Fitting a nanobody to a cupredoxin domain

The site on this cupredoxin domain-containing protein, from an Alphaproteobacteria bacterium, poses a mixed chemical problem. Its strands and loops set acidic side chains and an arginine among a phenylalanine, valines and alanines. A binder must cover the greasy patches without leaving the polar groups short of partners.

The target sequence is: MSKKFAVVLVGMMSVLAVHAQADDMQQIPLHIKDHAFVPAEVKVPADKKFKLVITNDDDNAAEFESSELNREKVVAGHGEITVFIGPLSAGTYGFYDDFHRDTTGKLVAQP

The starting nanobody, 113 residues long, is: QVQLQESGGGLVQAGGSLRLSCAASGNSISGEAMGWYRQAPGKEREFVAAISSSGRTAYADSVKGRFTISRDNAKNTVYLQMNSLKPEDTAVYYCASNDFKYWGQGTQVTVSS

Predicted complex (target, then binder):
């Protein structure tokens, strides 16, 4: 294992890192199942933009709705959506399902 | 407590339009999210469209841009406007509450080629 071989691997890793750098916005999954958000508390990065990928595992419609986040995104039965959020200050941000108003959750933005 | 009655189904040529109605009785549905589902012979029932109590709408990809769900709370009624109908839209269409507690009896829609 020579230093020359390690340099070649670093070069190839740099090419892969460039491609990985192009996808650096964090994706955070959120499921809707049995009329509940799973998880009901979602840890998210503070002070950074992120993607919330919401998958509706139920047969009926749901929604990711939050006045605090200024977001209203419907999800068809067995549908999937991506919601772009942030940057958020550290804190807690509520959301609910307007198709099942007792179904609630929160984003917990952490430094 | 809630009874749902669909109407407006029938036979229509491909490219045509139909308007389905879902009249509720027994109690108000103004606070309910409501939806349309369909079942073709030999297939599982599938989601078509839904409307929340606040008027938010959701559609299956297969009907988006062609179908429009709406509600008239004063008439205790939900509608499905179906345009640009295709033979693949042939099914029994059911109105239901979004929590599946109440279902209509269904109305047949047949789209001939």
């Amino acid at each position: 294992m020579s230093k020359k071989f390690a340099v070649v691997l670093v070069g190839m890793m740099s090419v892969l890192a460039v491609h990985a750098q192009a996808d650096d916005m964090q994706q955070i999954p959120l499921h809707i199942k049995d009329h509940a958000f799973v998880p009901a508390e979602v840890k998210v990065p503070a002070d950074k933009k992120f993607k919330l990928v919401i998958t509706n595992d139920d047969d009926n419609a749901a929604e990711f709705e939050s006045s605090e986040l200024n977001r209203e995104k419907v999800v068809a039965g067995h549908g999937e959506i991506t919601v772009f959020i942030g940057p958020l200050s550290a804190g807690t941000y509520g959301f609910y399902d307007d198709f099942h108003r007792d179904t609630t959750g929160k984003l917990v933005a952490q430094p | 407590q809630v009874q749902l009655q669909e109407s407006g189904g029938g036979l229509v040529q491909a490219g045509g339009s139909l308007r389905l109605s879902c009249a509720a009785s027994g109690n108000s549905i103004s606070g309910e999210a409501m939806g349309w589902y369909r079942q073709a012979p030999g297939k599982e029932r599938e989601f078509v469209a839904a409307i929340s109590s606040s008027g938010r709408t959701a559609y299956a990809d297969s009907v988006k841009g062609r179908f429009t769900i709406s509600r008239d709370n004063a008439k205790n009624t939900v509608y499905l406007q179906m345009n640009s109908l295709k033979p693949e839209d042939t099914a029994v269409y059911y109105c239901a509450s979004n929590d599946f507690k109440y279902w209509g009896q269904g109305t047949q829609v047949t789209v001939s080629s």

Numbering runs sequentially along each chain rather than by an antibody scheme. All structures and outcomes here are computed, and none has been confirmed by experiment. Each step makes its replacements in the binder and is compared with the working design, the best one so far.

Is it true that Phe100Tyr would impair recognition of the target? True, recognition is predicted to suffer. The binder's Phe100, in CDR3, lies against the target's Asp59 and Asn60. Tyrosine keeps both contacts and adds a hydrogen bond to the Asn60 backbone. Perhaps that bond does not repay the cost of taking a hydroxyl out of water. Phenylalanine stays.

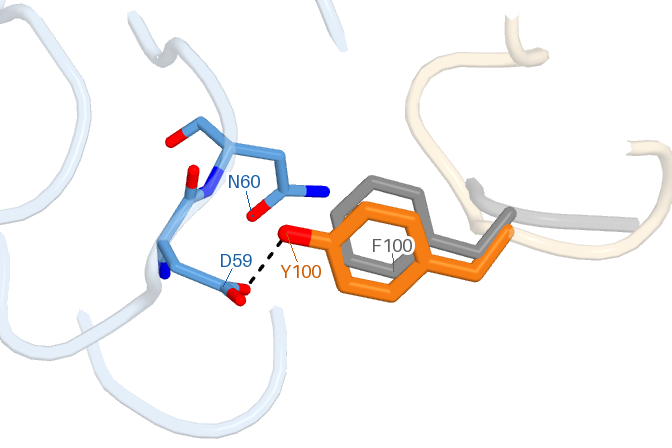
Phe100Tyr beside the target's Asp59 and Asn60, with the old side chain gray, the new one orange and target residues blue. These views use one predicted model apiece and draw its polar contacts as dashes; the description keeps to bonds found in a majority of the models.

Would the Asn98Ser variant bind better or worse than the working design? Much worse, by prediction. The binder's Asn98, also in CDR3, hydrogen-bonds with the target's Asn60 and the backbone of Ala61, and rests on Phe99. Serine only grazes this region and makes neither bond, probably because it is too short to bridge the same groups.

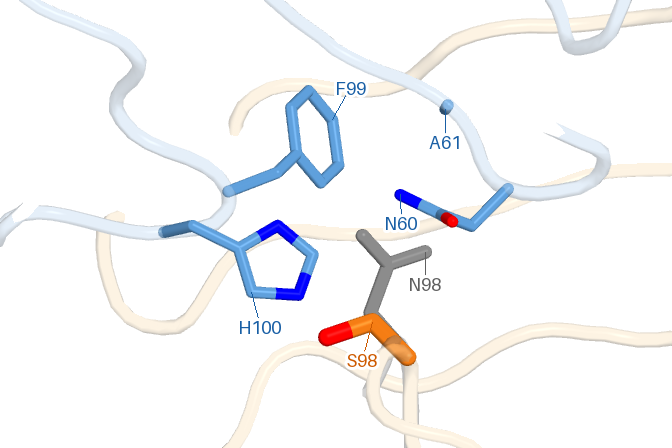
Asn98Ser with the target's Asn60, Ala61, Phe99 and His100.

Does binding drop with Ser54Arg/Asn98Glu? Yes, the modelled binding drops. In CDR2, Arg54 turns serine's hydrogen bond with the target's Asp98 into a salt bridge, but sits near the like charge of the target's Arg101. The binder's Glu98 gives up asparagine's hydrogen bonds and lies against the target's His100. Either replacement could be responsible, and neither is kept.

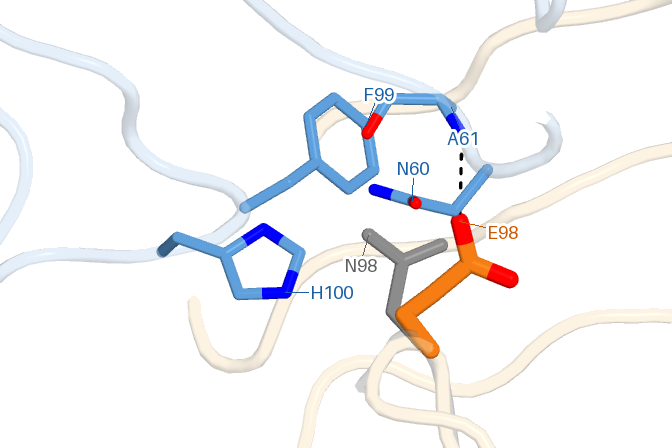
Asn98Glu with the target's Asn60, Ala61, Phe99 and His100.

What is the verdict on Ala58Val/Phe100Trp: tighter, looser or the same? The prediction is far looser. The binder's Ala58, in CDR2, had touched the target's Val74, and Phe100 had covered Asp59 and Asn60. With both enlarged, the nanobody has no reliable placement. Crowding is plausible, though this step cannot say at which position.

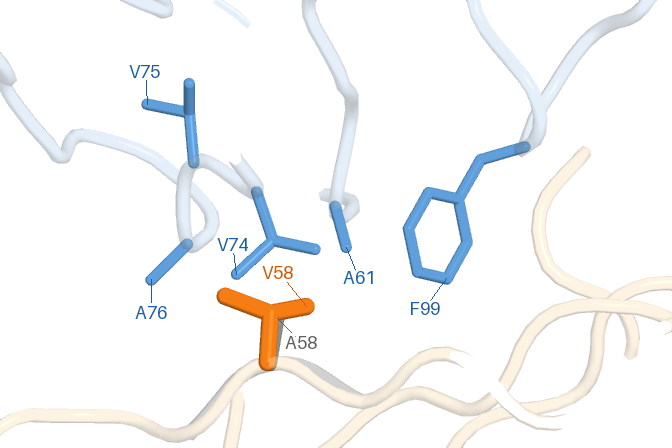
Ala58Val laid onto the earlier pose, near the target's Val74, Val75 and Ala76.

Does Ser52Asn undermine what the working design does well? No, it builds on it, improving predicted binding. The binder's Ser52, in CDR2, hydrogen-bonds to the target's Asp98 and touches Phe99. Asparagine does both and also bonds to Glu63, although the binder's Arg56 stops packing against that glutamate. The longer amide seems well suited to reaching between acidic groups. Asn52 joins the working design.

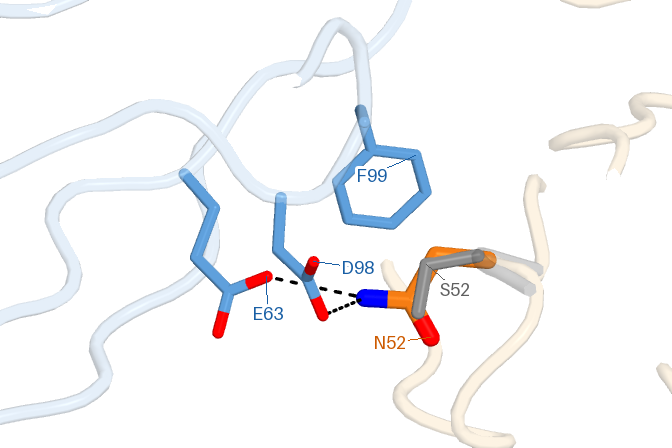
Ser52Asn with the target's Glu63, Asp98 and Phe99.

Would Ala33Gly compromise the binder's hold? Unlikely; the hold is expected to tighten. The binder's Ala33, in CDR1, presses on the target's Phe99, which glycine scarcely reaches. The gains appear in CDR2, where Asn52 and Ser54 trade their bonds to the target's Asp98 for bonds to Glu72, and Asn52 meets Val74. The binder's Ser53 loses its bond to Arg101. Removing a methyl group may let CDR2 settle toward the target's strand. Gly33 is carried forward.

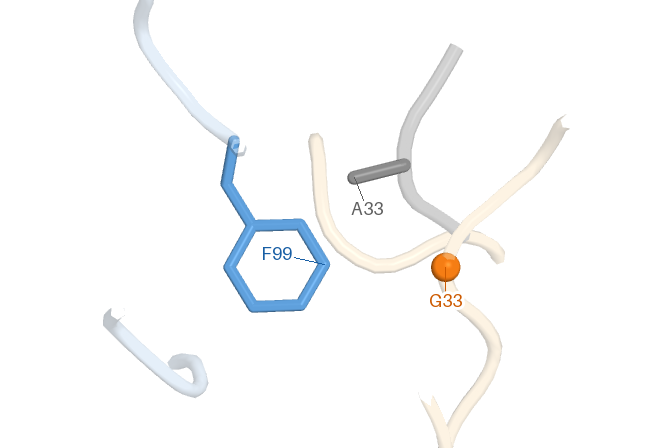
Ala33Gly beside the target's Phe99.

Is it true that Tyr59His/Phe100Tyr would impair recognition? True, and the predicted loss is large. The binder's Tyr59, in CDR2, only brushed the target's Ala76, and histidine finds no lasting partner. Tyr100 bonds to the target's Asn60 but leaves Asp59. The binder's Ser53 gains hydrogen bonds, yet its framework residue Phe47 lifts off Ala76 and Gly77, and Asn52 loses Glu72. Tyr100 was unfavorable alone in an earlier design, but its share here is uncertain.

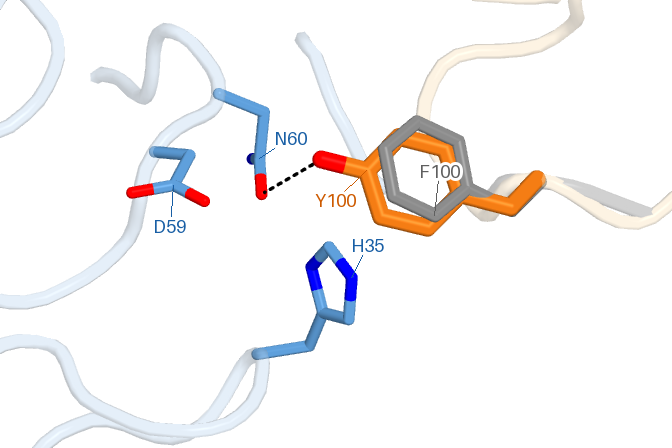
Phe100Tyr, with the old binder laid onto the new pose, near the target's His35, Asp59 and Asn60.

Would Gly33Pro bind better or worse than the working design? Worse, as modelled. Proline restores contact with the target's Phe99, and the binder's Arg56 gains a salt bridge to Glu63. However, Asn52 returns to the target's Asp98 and leaves Glu72 and Val74, while Ser54 also loses Glu72. This largely reverses the shift seen with glycine, suggesting that empty space here is useful.

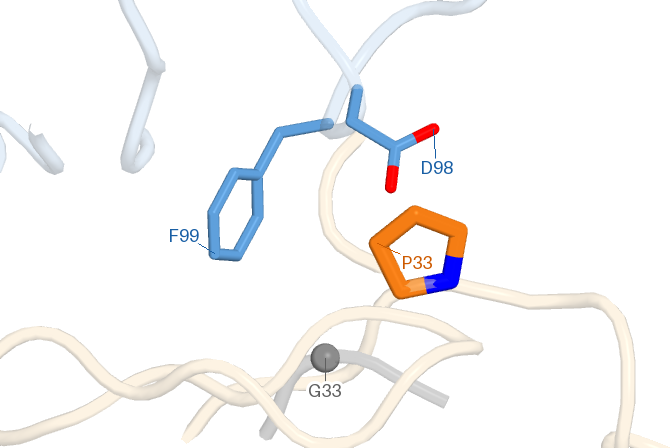
Gly33Pro with the target's Asp98 and Phe99.

Does binding drop with Phe100His? Yes, the computed drop is steep. Histidine offers a smaller, more polar ring where phenylalanine covered the target's Asp59 and Asn60, and the binder no longer docks convincingly. Aromatic character alone appears insufficient.

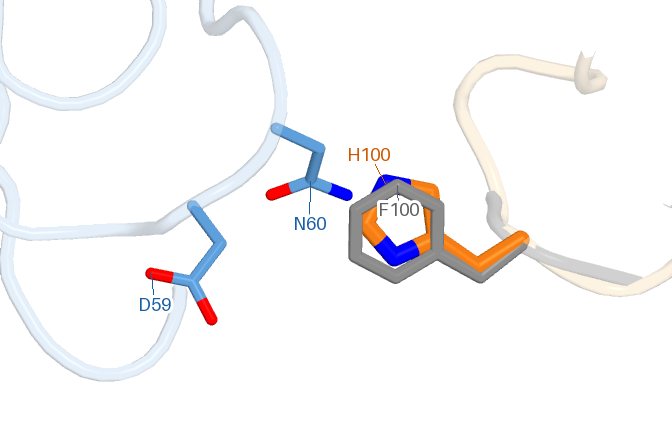
Phe100His laid onto the earlier pose, beside the target's Asp59 and Asn60.

Is binding with Phe100Ile tighter, looser or the same? Far looser, the prediction says. Isoleucine is hydrophobic, but it is branched and lacks the flat face that lay against the target's Asp59 and Asn60. No dependable pose emerges, so shape seems to matter along with greasiness.

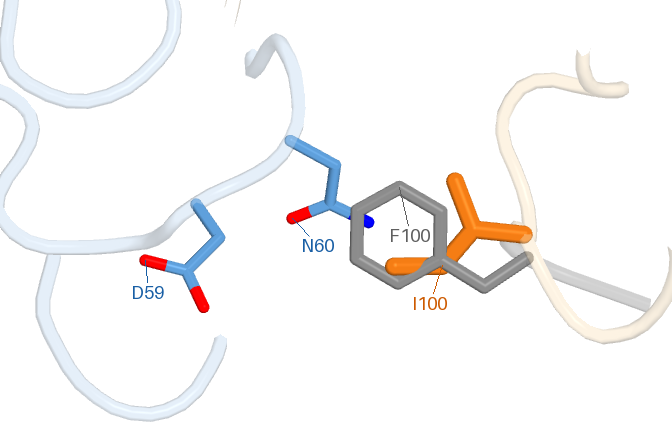
Phe100Ile laid onto the earlier pose, beside the target's Asp59 and Asn60.

Does Asn98Trp undermine the working design? Yes, it severely weakens predicted binding. The binder's asparagine bonds to the target's Asn60 and Ala61 while tucked against Ala61 and Phe99. With tryptophan the complex has no trustworthy arrangement, probably because a bulky indole cannot reproduce that compact polar fit.

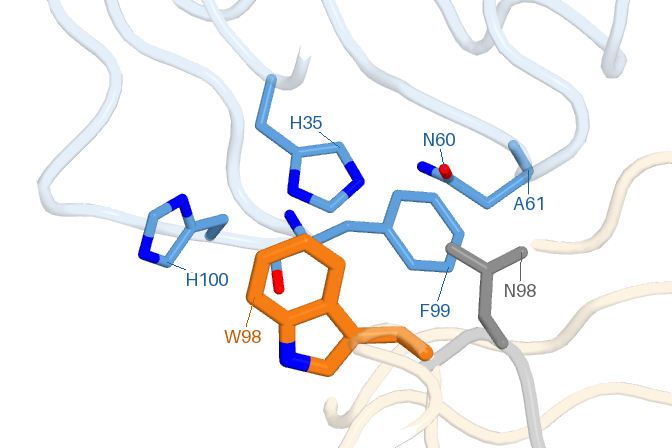
Asn98Trp with the target's Asn60, Ala61, Phe99 and His100.

Would Phe100Asp compromise the hold? Yes, it is expected to do so badly. The ring that covered the target's Asp59 and Asn60 is gone, and the binder's position becomes uncertain. Besides losing surface, aspartate would put a negative charge beside the target's Asp59, which could add repulsion.

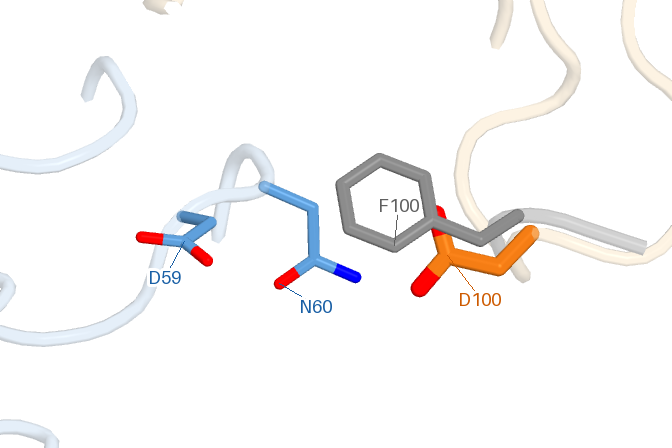
Phe100Asp laid onto the earlier pose, beside the target's Asp59 and Asn60.

Is it true that Asn98Asp/Phe100Gly would impair recognition? True; predicted recognition falls sharply, with no credible pose. Aspartate resembles asparagine in shape but cannot donate a side-chain hydrogen bond, which the target's Ala61 backbone may need. Glycine removes the ring from Asp59 and Asn60. Both CDR3 contacts change at once, so their effects cannot be separated.

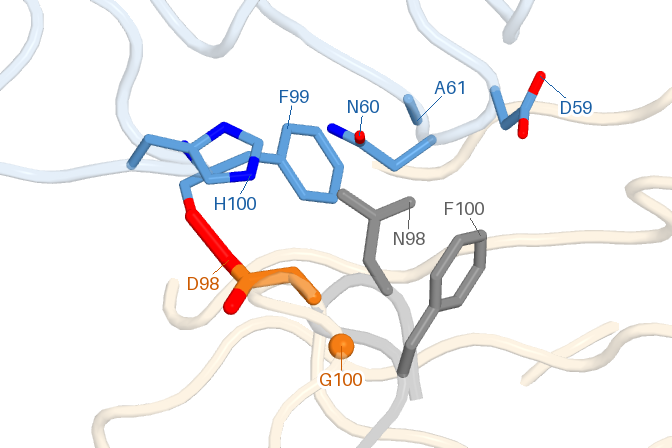
Asn98Asp/Phe100Gly with the target's Asp59, Asn60, Ala61, Phe99 and His100.

Would Ala58Ser bind better or worse? Much worse, according to the prediction. In the working design, the binder's Ala58 nestles against the target's Val74, Val75 and Ala76. Serine adds just one oxygen, yet the binder finds no settled position. A hydroxyl is probably costly to bury against this nonpolar patch.

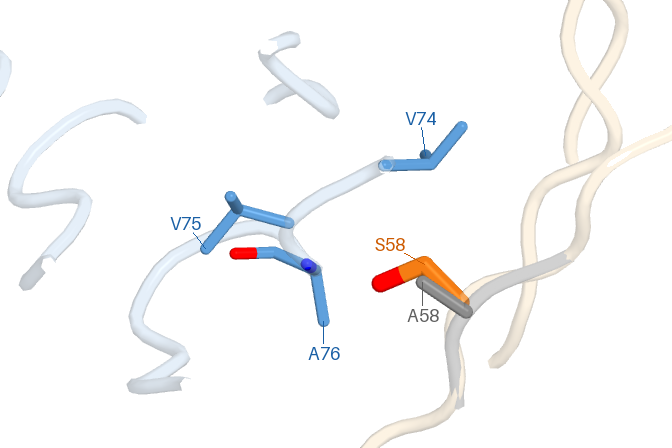
Ala58Ser laid onto the earlier pose, with the target's Val74, Val75 and Ala76.

Does binding drop with Gly33Glu? Yes, modelled binding drops a long way. Glutamate meets the target's Phe99, which glycine hardly touched. As with proline, the binder's Asn52 turns to the target's Asp98 and leaves Glu72 and Val74, and this time it loses Glu63 too. A new salt bridge from the binder's Arg56 to Glu63 does not compensate. Bulk probably displaces CDR2, and another acid near this acidic surface may add to the cost.

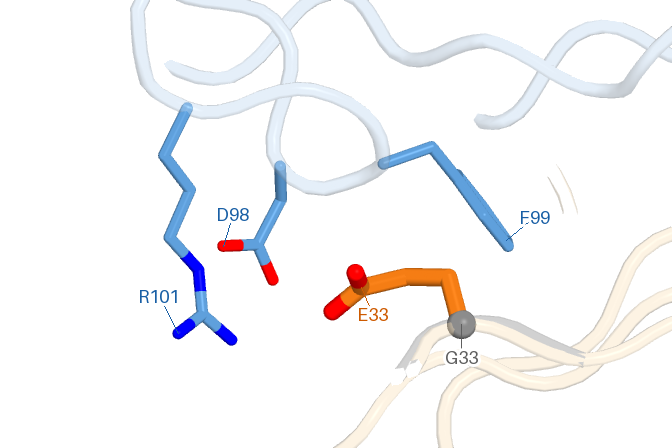
Gly33Glu, with the old binder laid onto the new pose, near the target's Asp98, Phe99 and Arg101.

What is the verdict on Ser53Lys/Arg56Phe: tighter, looser or the same? Tighter, by prediction. The binder's Ser53 had no consistent partner, whereas lysine forms a salt bridge with the target's Asp98, despite the nearby positive Arg101. Phe56 gives up arginine's salt bridge with the target's Glu72 but still lies against that residue. The pair thus exchanges one charge pairing for another, and neither replacement can take sole credit. Both enter the working design.

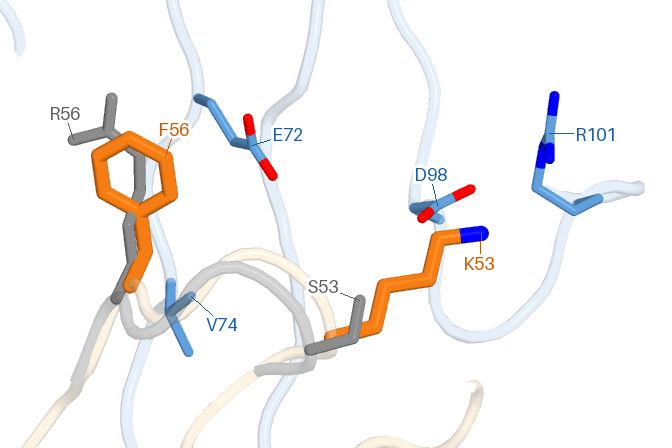
Ser53Lys/Arg56Phe with the target's Glu72, Val74, Asp98 and Arg101.

Does Lys53Pro undermine the working design? Yes, predicted binding weakens. The salt bridge to the target's Asp98 disappears, proline makes no stable contact, and the binder's Ser54 loses its bond to Glu72. This suggests that the lysine is useful, although proline's rigid backbone may also disturb the loop.

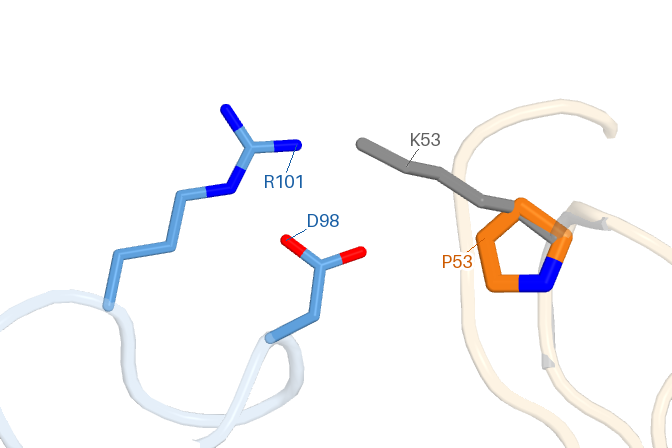
Lys53Pro with the target's Asp98 and Arg101.

Would Ala58Leu compromise the hold? Yes, the expected loss is severe. Leucine still touches the target's Val74 and Ala76 but loses Val75, and the binder shifts. Its Phe47 comes away from the target's Ala61, Ala76 and Gly77, and new contacts, including a salt bridge from the binder's Glu32 to Arg101, do not make up for it. Leucine seems to act as a wedge. Taken with serine, this points to a position that must be both small and nonpolar.

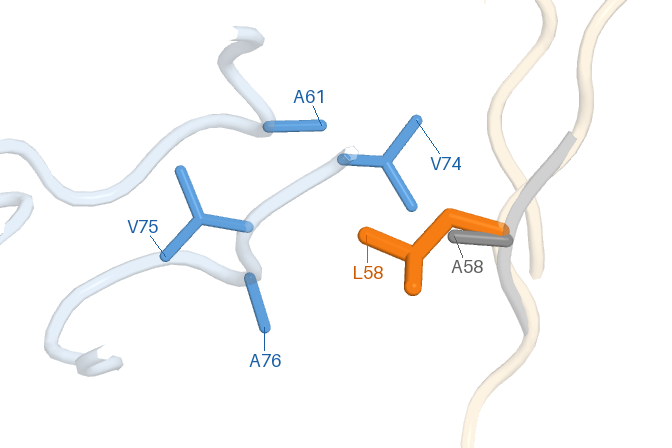
Ala58Leu, with the old binder laid onto the new pose, near the target's Ala61, Val74, Val75 and Ala76.

Is it true that Asn98His would impair recognition? True, and greatly so in the prediction. Histidine keeps the backbone hydrogen bond to the target's Asn60 and the contact with Phe99, but it abandons Ala61 and bonds to the Phe99 backbone instead. The particular link to Ala61 appears to matter more than the mere presence of a hydrogen bond.

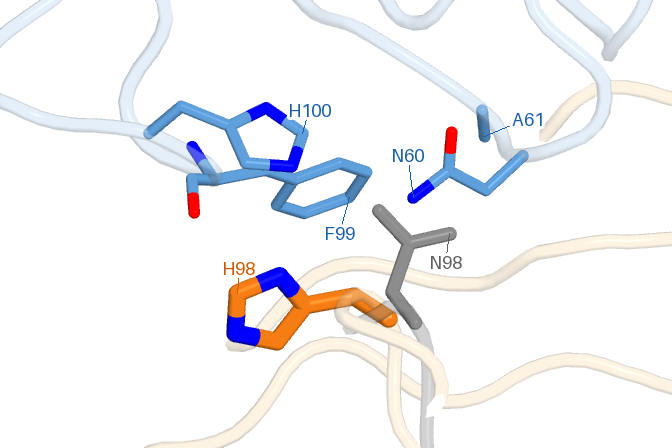
Asn98His with the target's Asn60, Ala61, Phe99 and His100.

The best design overall carries Ala33Gly/Ser52Asn/Ser53Lys/Arg56Phe. It is predicted to bind far better than the start, and its interface is modelled with confidence.

Its sequence is: QVQLQESGGGLVQAGGSLRLSCAASGNSISGEGMGWYRQAPGKEREFVAAINKSGFTAYADSVKGRFTISRDNAKNTVYLQMNSLKPEDTAVYYCASNDFKYWGQGTQVTVSS

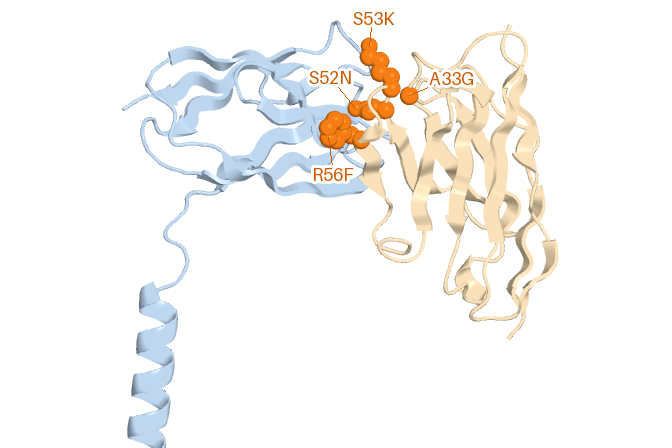
The final complex, with the target pale blue, the binder pale orange and side chains that differ from the start as orange spheres.

For this target, the predictions favor a CDR3 with a compact amide at position 98, bonded to the target's Asn60 and Ala61, and a flat, nonpolar phenyl ring at position 100, over Asp59 and Asn60. They favor alanine at binder position 58, against the target's Val74 through Ala76, with the framework's Phe47, never varied here, seated on Ala61, Ala76 and Gly77.

Toward the target's acids, they favor neutral hydrogen-bond donors, the binder's Asn52 reaching Glu63 and Glu72 and its Ser54 reaching Glu72, with glycine at position 33 apparently making room. They also favor the pairing of the binder's Lys53, at the target's Asp98, with Phe56 against Glu72. They count against any side chain tried at binder position 33, extra bulk or polarity at 58, proline at 53, and every substitute tried at 98 and 100, even those that bring a new hydrogen bond.